Swapping side chains on a minibinder for a lasso peptide B2 protein

The target is the lasso peptide biosynthesis B2 protein from Bacteroidota, or possibly one domain of it: MNLPRRFKRLSRKEKKLFFRAFRCLFVAFLKTSFLPMKKYIRCMGTENKVINFVPDEKTAAFLADLKQAIRRAAKYAPFKSKCLQQAYAGKLILNRENIPATIFFGVAKDDMGGLKAHAWLKSGDFFVSGGKESPAFTVVSFFS

The starting design is a 65-residue minibinder: DLRAFLASLDDEELRDYARERLERIRKEHGVPYSPNVDDVVFFYRRVVRSGSEYDVFKAYFGFER

Modelled complex:
Amino acid sequence: MNLPRRFKRLSRKEKKLFFRAFRCLFVAFLKTSFLPMKKYIRCMGTENKVINFVPDEKTAAFLADLKQAIRRAAKYAPFKSKCLQQAYAGKLILNRENIPATIFFGVAKDDMGGLKAHAWLKSGDFFVSGGKESPAFTVVSFFS
Amino acid sequence: DLRAFLASLDDEELRDYARERLERIRKEHGVPYSPNVDDVVFFYRRVVRSGSEYDVFKAYFGFER
């Protein structure tokens, strides 16, 4: 793993969260590669469950730190860490923190007449991962 | 079973089901994007062909760039 000098400027807290995110991305990579989706997504919550959540200031700060940690870890991961793995990894961490969150699955037609898909993670109104691309997709399933 | 239910619908019924489900999702989650019924119908037709919604998701999530 080849980490840039920018990594050395991260605080101890940010570095710990980076490695935690990296570990959870690897777990997500293994599960999404070797298990049927039905098995690994069921553990992430109840399908089509609506949750209401408004984070306090401390939780909102943690969510922002987590978003950056996942982004950084995915950038340098030597294994598949795309939208599905990023959303899954974020949900794993938020579950352990007892912070409510929802994984959304969306679809759209691509330019070739095929299907493309996206996954993103929200906690309340905060996009933890996959938010930039999500407006182009239509939600067909979600797990809270 | 979602595949079996979707397979029982004709084209008009499938579109109506997709529209109703999208409106329910919009109301419950207040999603700020523009839902596309045609894309959902396209997805459902793939589910009928593939055997389950999870098989479709795995094909398009796990290995897409």

The site is largely a surface of target strands, bordered by helices and loops. The binder's second helix lies against target Val50, Phe104 and the stretch from Thr138 to Phe142. Its third helix covers target Val107 to Lys109 and Leu115, while its fourth helix and tail reach target Met37, Phe105 and Ala117.

Every structure and binding effect here comes from a computer model, and none has been measured. Each round makes its swaps in the running best, initially the starting design, and is compared with it. Swapped residues always belong to the binder.

Round 1. What happens with p.Phe43Asp and p.Arg46Trp in the third helix?

Prediction: The variant is a far poorer predicted binder, and the model cannot place it with confidence. Phe43 normally rests on target Val107, Leu115 and Val140, while Arg46 only grazes target Gly113 to Leu115. Putting a charge on that greasy patch is probably costly, though the bulky tryptophan may share the blame.

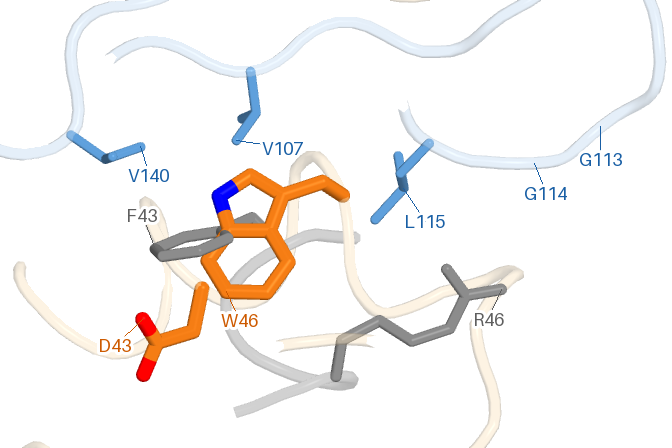
The swaps p.Phe43Asp and p.Arg46Trp near target Val107, Leu115 and Val140, with old side chains gray, new ones orange and target residues blue. Each close-up shows one of several predicted models, with close polar atoms joined by dashes; the description keeps to bonds found in a majority of the models.

Round 2. How do p.Tyr33Phe, in a loop, and p.Asp38Glu, in the third helix, fare?

Prediction: The pair is computed to be about neutral. Without its hydroxyl, ring 33 keeps target Val139 but leaves Pro135. Residue 38, previously just brushing target Lys109, has no lasting partner. Binder Glu28 also leaves target Val50, and binder Asp39 loses its hydrogen bond to the target Lys109 backbone, so these contacts look dispensable.

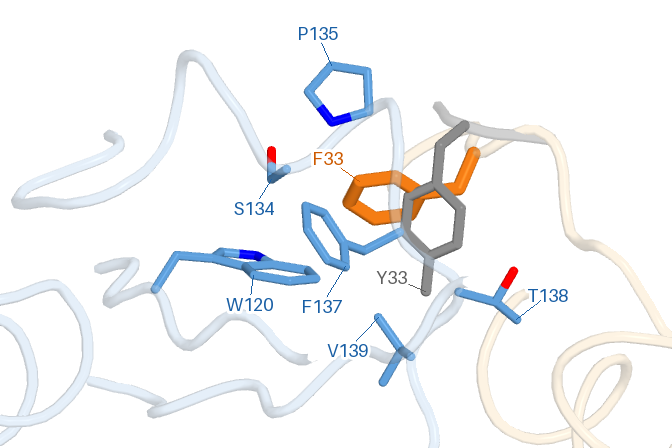
The swap p.Tyr33Phe beside target Pro135 and Val139.

Round 3. What comes of p.Phe43Met, p.Val56Met and p.Glu64Trp?

Prediction: Together they are computed to be strongly unfavorable, with no dependable bound structure. Val56, in the fourth helix, and Glu64, in the tail, start with only marginal contacts. Methionine keeps position 43 hydrophobic but lacks a flat ring, which may matter, although either larger residue elsewhere could also disrupt the fit.

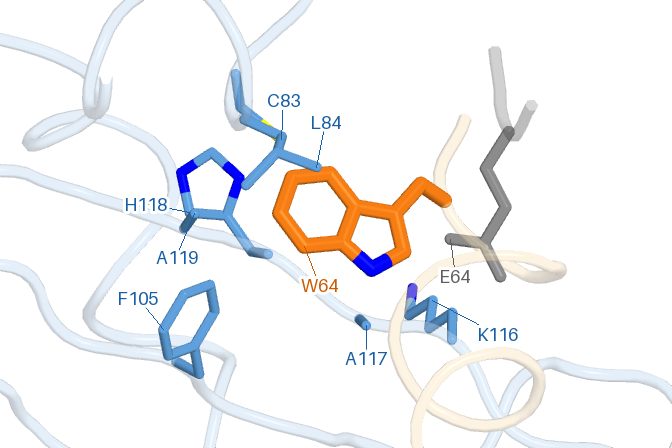
The swap p.Glu64Trp near target Lys116, Ala117 and His118.

Round 4. What about p.Arg21Tyr in the second helix, with p.Tyr33Lys?

Prediction: This is a poorer predicted binder, and its placement is uncertain. Arg21 normally hydrogen bonds to target Asn48 and the Val140 backbone, a span tyrosine is unlikely to reproduce. Lysine, meanwhile, removes the ring lying on target Pro135 and Val139. Either loss could be responsible.

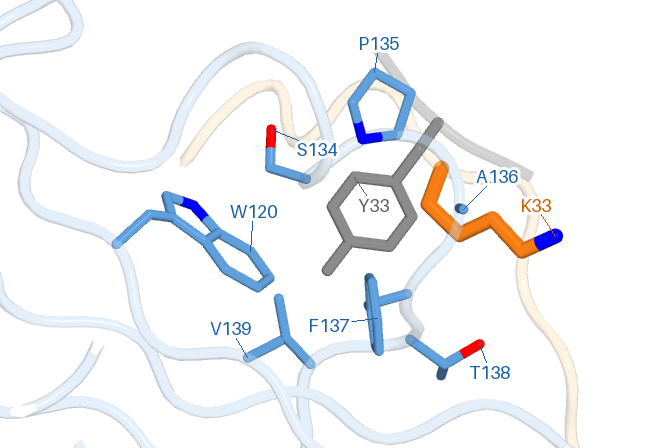
The swap p.Tyr33Lys near target Pro135, Phe137 and Val139.

Round 5. What do the neighboring swaps p.Asp38Glu and p.Asp39Pro do?

Prediction: Computed binding is essentially unchanged. Residue 38 still just skims target Lys109. Asp39 lies against target Ala108 and Lys109 and hydrogen bonds to the latter's backbone, whereas proline simply sits on target Val107 and Ala108. Nonpolar contact seems an acceptable substitute for the acid here.

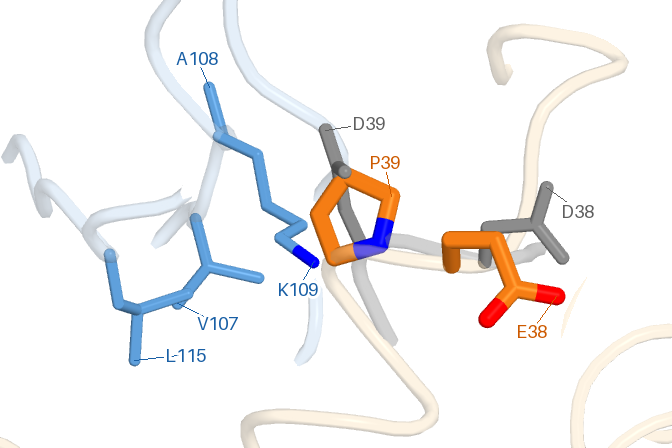
The swaps p.Asp39Pro and p.Asp38Glu beside target Val107, Ala108 and Lys109.

Round 6. How does the design respond to p.Glu28Ser and p.Phe42Glu?

Prediction: The variant is neither a better nor a poorer predicted binder. Ser28 retains the contact with target Val50. Phe42 covers target Lys109, Gly114 and Leu115, but glutamate hardly reaches Leu115, and binder Arg46 settles there instead. Binder Asp39 loses its hydrogen bond to the target backbone. A ring appears optional at 42, perhaps because the arginine can fill in.

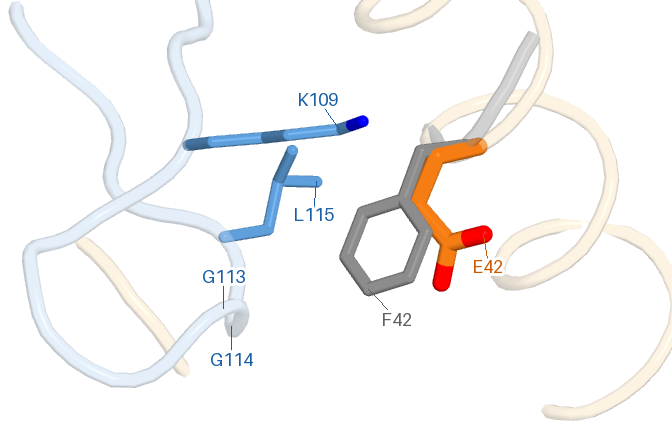
The swap p.Phe42Glu near target Lys109, Gly114 and Leu115.

Round 7. What follows from p.Phe43Tyr, p.Tyr60Phe and p.Glu64Ile?

Prediction: The combination is computed to be unfavorable and yields no reliable complex. It adds a hydroxyl at the hydrophobic patch under Phe43, removes one from Tyr60, which leans on target Leu115, and makes the tail greasier. Burying an unpaired hydroxyl is a plausible cost, but the three effects cannot be separated.

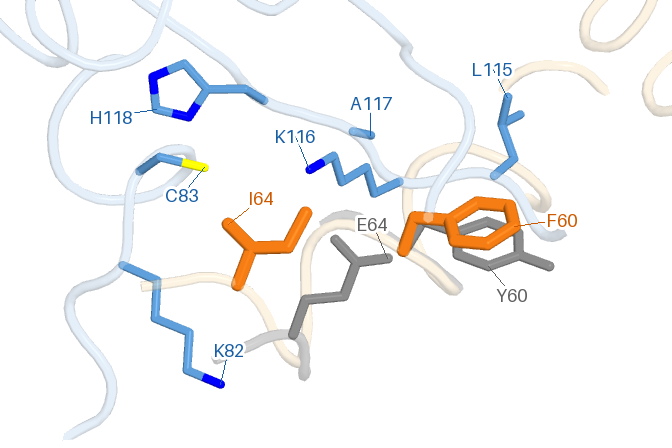
The swaps p.Glu64Ile and p.Tyr60Phe near target Leu115, Lys116 and Ala117.

Round 8. Where do p.Arg46Asp and p.Phe57Gln lead?

Prediction: They give a poorer predicted binder. Phe57, in the fourth helix, spreads over target Met37, Phe105, Val140 and Ser141, and glutamine keeps only Met37. Asp46 remains peripheral. Binder Phe61 also leaves target His118, and binder Asp39 loses its hydrogen bond. A polar amide probably suits the mostly nonpolar surface under 57 badly, though the charge reversal at 46 may contribute.

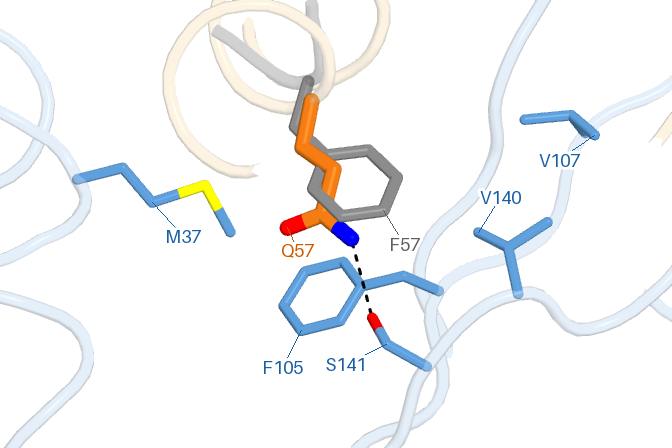
The swap p.Phe57Gln among target Met37, Phe105, Val140 and Ser141.

Round 9. What is the effect of p.Phe43Ser, p.Arg46Gln and p.Tyr54Arg?

Prediction: The trio is computed to be highly unfavorable, leaving the binding mode unresolved. Serine is too small to cover the patch under Phe43. Tyr54 normally lies on target Met37, Lys38 and Ile41 and hydrogen bonds to Glu47, and arginine would bring a positive charge close to that lysine. Losing both rings may be too much.

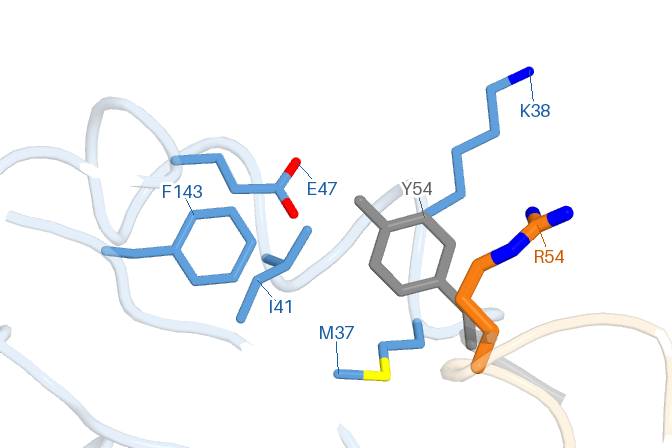
The swap p.Tyr54Arg near target Met37, Lys38, Ile41 and Glu47.

Round 10. What happens with p.His29Val and p.Asp39His?

Prediction: The pair is computed to be favorable, and both swaps enter the running best. His39 trades the hydrogen bond to target Lys109 for bonds to the Val107 backbone and Thr138, while fitting against Val107 to Lys109 and Thr138. Val29 keeps target Phe104 and Phe142 but leaves Val50, whose backbone now bonds to binder Glu28. Glu28 also gains target Phe142 and binder Ile25 gains target Val140, while binder Val40 loses target Thr138. Histidine's ability to both pack and hydrogen bond may help, as may a snugger second helix.

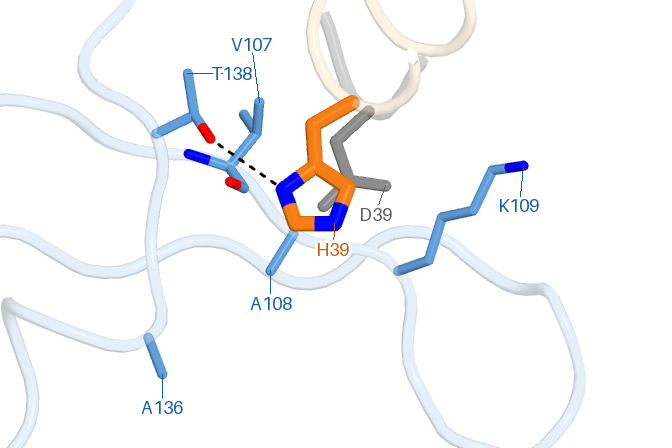
The swap p.Asp39His beside target Val107, Ala108, Lys109 and Thr138.

Round 11. How do p.Phe61Tyr and p.Arg65Tyr in the tail fare?

Prediction: Their computed effect is roughly neutral, so neither is kept. Residue 61 holds on to target Leu84 and Ala117 but loses Phe105, His118 and Ala119. Residue 65 gives up a salt bridge with target Glu133 and lies against His118, possibly offsetting some of the loss.

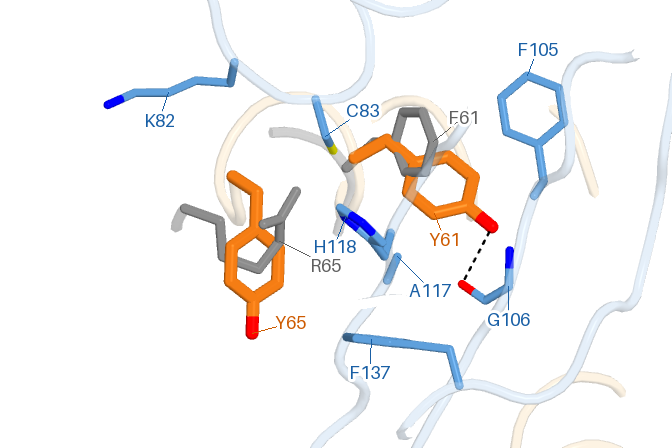
The swaps p.Phe61Tyr and p.Arg65Tyr near target Phe105, Ala117 and His118.

Round 12. What do p.Pro35Ala, p.Tyr60Val and p.Gly62Tyr do together?

Prediction: A much poorer predicted binder results, without a trustworthy docked structure. Valine may be too short to replace Tyr60 on target Leu115. Pro35 only brushes target Thr138, and Gly62 target Lys80 and Lys82. Proline and glycine often set the shape of loops, however, so their loss could act through the binder's backbone.

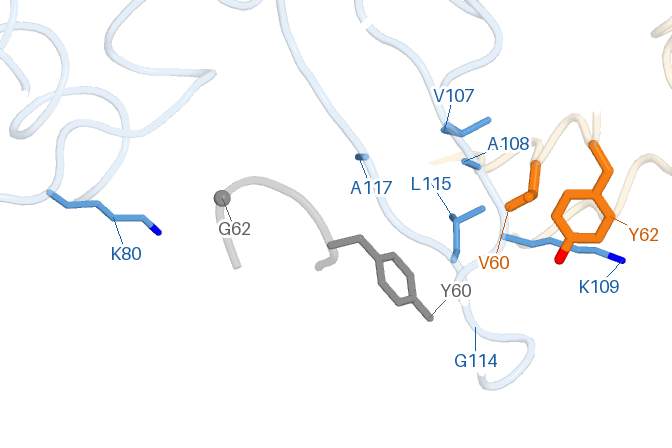
The swaps p.Gly62Tyr and p.Tyr60Val near target Lys80 and Leu115, with the variant laid onto the earlier design's pose.

Round 13. What about p.Pro35Trp with p.Glu53Asp?

Prediction: These are computed to be very unfavorable, and the model finds no convincing placement. The contacts do not explain it: Pro35 is peripheral, and Glu53, in the fourth helix, merely sits near the like charge of target Glu47. Since both replacements of Pro35 accompany large losses, it may support the loop where binder Asn36 makes a backbone hydrogen bond to target Thr138.

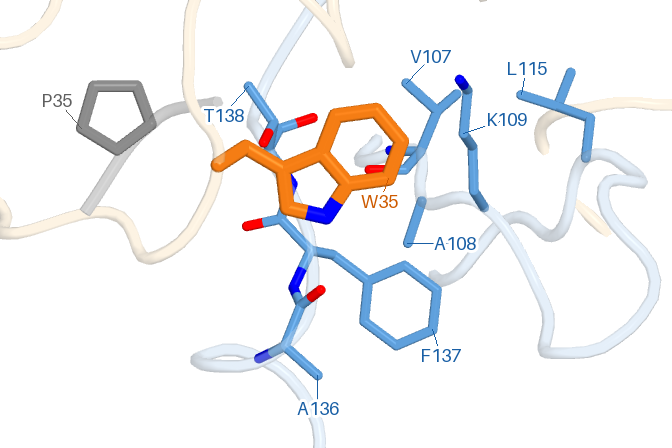
The swap p.Pro35Trp near target Ala136, Phe137 and Thr138, with the variant laid onto the earlier design's pose.

Round 14. What comes of p.Arg21His and p.Phe61Trp?

Prediction: The design is a poorer predicted binder. Residue 21 loses target Asn48 and bonds to the Val140 backbone instead. Trp61 keeps target Leu84 and Ala117 and adds Met37, but loses Phe105, His118 and Ala119. Binder Ser34 gains a backbone hydrogen bond to target Thr138, while binder Leu22, Tyr33 and Tyr54 each give up contact. The shorter histidine or the larger tryptophan may be shifting the whole fit.

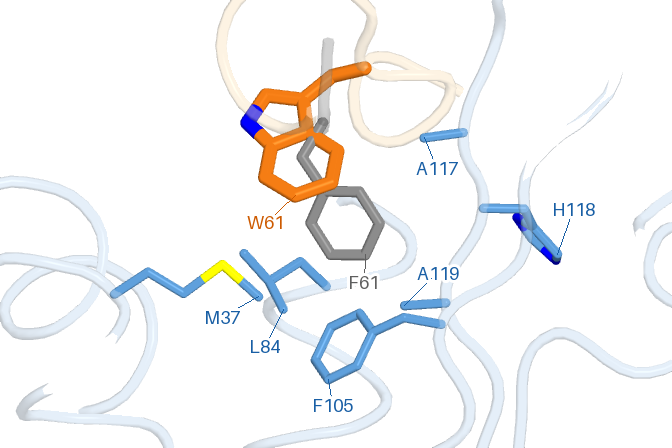
The swap p.Phe61Trp among target Met37, Leu84, Phe105 and Ala117.

Round 15. How does the third helix respond to p.Val40Leu and p.Phe42Leu?

Prediction: This is a better predicted binder, and both leucines join the running best. Leu40 sits on target Val140, as valine does, and Leu42 keeps target Lys109 and Leu115 while dropping Gly114. No new partner explains the gain. Leucine may fit more closely, and it favors helices more than valine does, which could steady this segment.

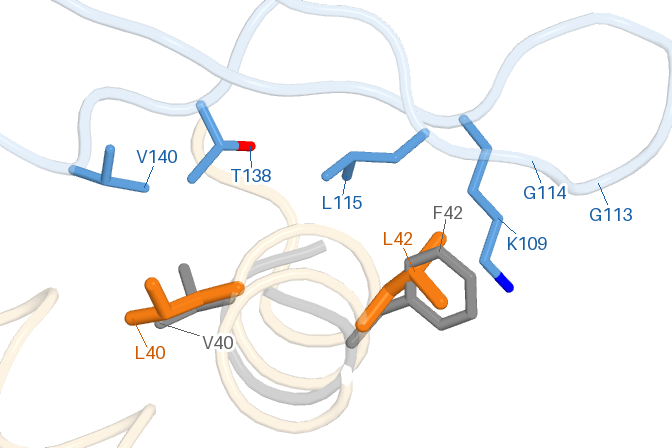
The swaps p.Phe42Leu and p.Val40Leu near target Lys109, Leu115 and Val140.

Round 16. What follows from p.Val29Leu and p.Glu64Tyr?

Prediction: Computed binding stays about level, and neither swap is retained. Leu29 meets the same target Phe104 and Phe142 as valine. Residue 64 moves from target Ala117 to His118, Glu133 and Phe137. Extra contact from the tail apparently need not bring a predicted benefit.

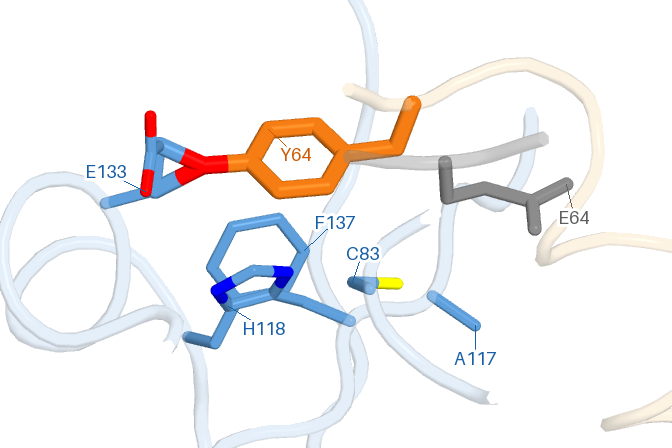
The swap p.Glu64Tyr near target His118, Glu133 and Phe137.

Round 17. What is the effect of p.Arg21Phe and p.Phe43Leu?

Prediction: The pair is computed to be severely unfavorable, and no bound arrangement emerges with confidence. A phenylalanine side chain cannot make Arg21's hydrogen bonds to target Asn48 and Val140, and leucine offers less surface to target Val107, Leu115 and Val140. Both positions also feature in earlier losses, so either could be the cause.

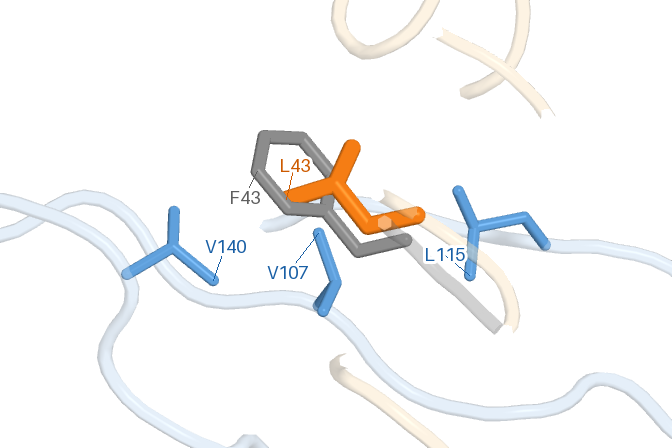
The swap p.Phe43Leu against target Val107, Leu115 and Val140.

Round 18. Where do p.Phe57Tyr and p.Phe61His lead?

Prediction: The variant is a comparable predicted binder, and the running best stands. Tyr57 preserves the packing on target Met37, Phe105 and Val140 and adds a hydrogen bond to Ser141. His61 has no steady partner, abandoning the surface around target Leu84 and Ala117. A gain and a loss may cancel, or position 61 may matter less than its contacts suggest.

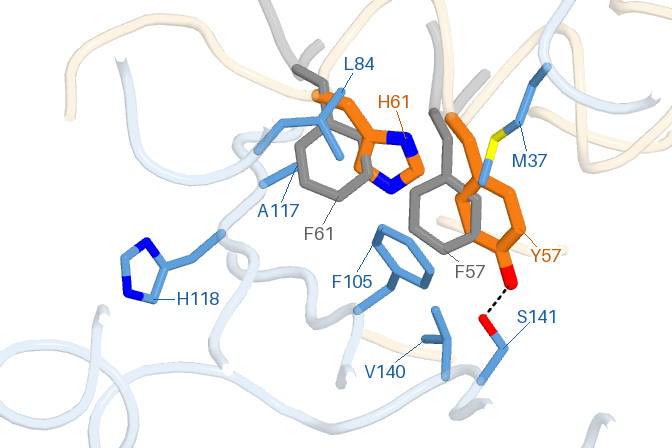
The swaps p.Phe57Tyr and p.Phe61His near target Leu84, Phe105, Ala117 and Ser141.

Round 19. What happens with p.Phe57Met, p.Lys58Gln and p.Phe63Gln?

Prediction: The set is computed to be favorable and becomes the running best. Met57 keeps target Met37 and Phe105 but releases Val140. Where Lys58 only grazes target Leu35, Gln58 hydrogen bonds to the backbones of target Thr32 and Met37 and nestles against Met37 and Tyr40. Residue 63 goes from brushing target Lys80 to no steady contact. An amide suits exposed backbone, making Gln58 a plausible contributor, though its effect is not isolated.

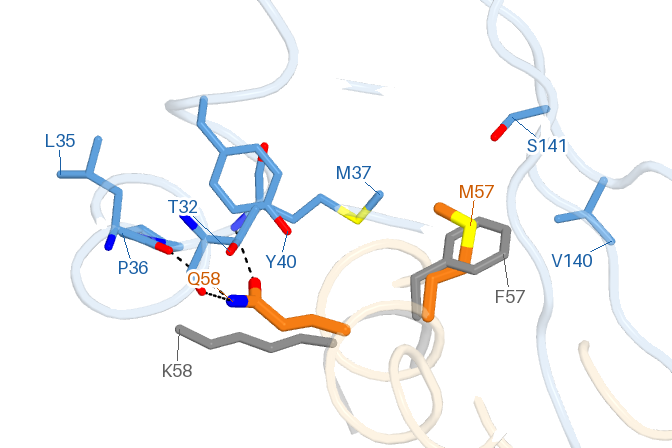
The swaps p.Phe57Met and p.Lys58Gln near target Thr32, Met37 and Tyr40.

The best design overall is this one, carrying p.His29Val, p.Asp39His, p.Val40Leu, p.Phe42Leu, p.Phe57Met, p.Lys58Gln and p.Phe63Gln. It is a far better predicted binder than the start, with a confidently modelled interface.

Its sequence is: DLRAFLASLDDEELRDYARERLERIRKEVGVPYSPNVDHLVLFYRRVVRSGSEYDVMQAYFGQER

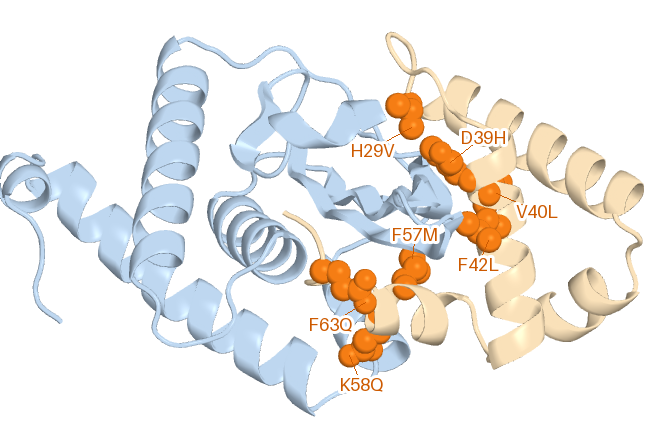
The whole final complex, with the target pale blue, the binder pale orange and side chains that differ from the start as orange spheres.

What does this target want from a binder? Every round combines swaps, so single positions are judged by inference. The predictions favor a hydrophobic center, with binder Phe43 on target Val107, Leu115 and Val140, leucines at 40 and 42, and Tyr60 on target Leu115. To one side, they favor aliphatic residues at 25 and 29 against target Phe142, with a ring at 33 on target Val139. To the other, they favor Tyr54 on target Met37 and Ile41, and methionine or an aromatic ring at 57 on target Met37 and Phe105.

Around that packing, the predictions favor polar side chains that reach the target's backbone: Arg21 to Val140, His39 to Val107, and Gln58 to Thr32 and Met37. Binder positions 28 and 38 look tolerant, and more tail contact brings no clear computed gain. The changes to avoid are replacing Phe43, Arg21 or Pro35, since every variant that does so is a poorer predicted binder. The predictions also counsel caution about glutamine at 57 and about replacing Arg46, Tyr54 or Tyr60.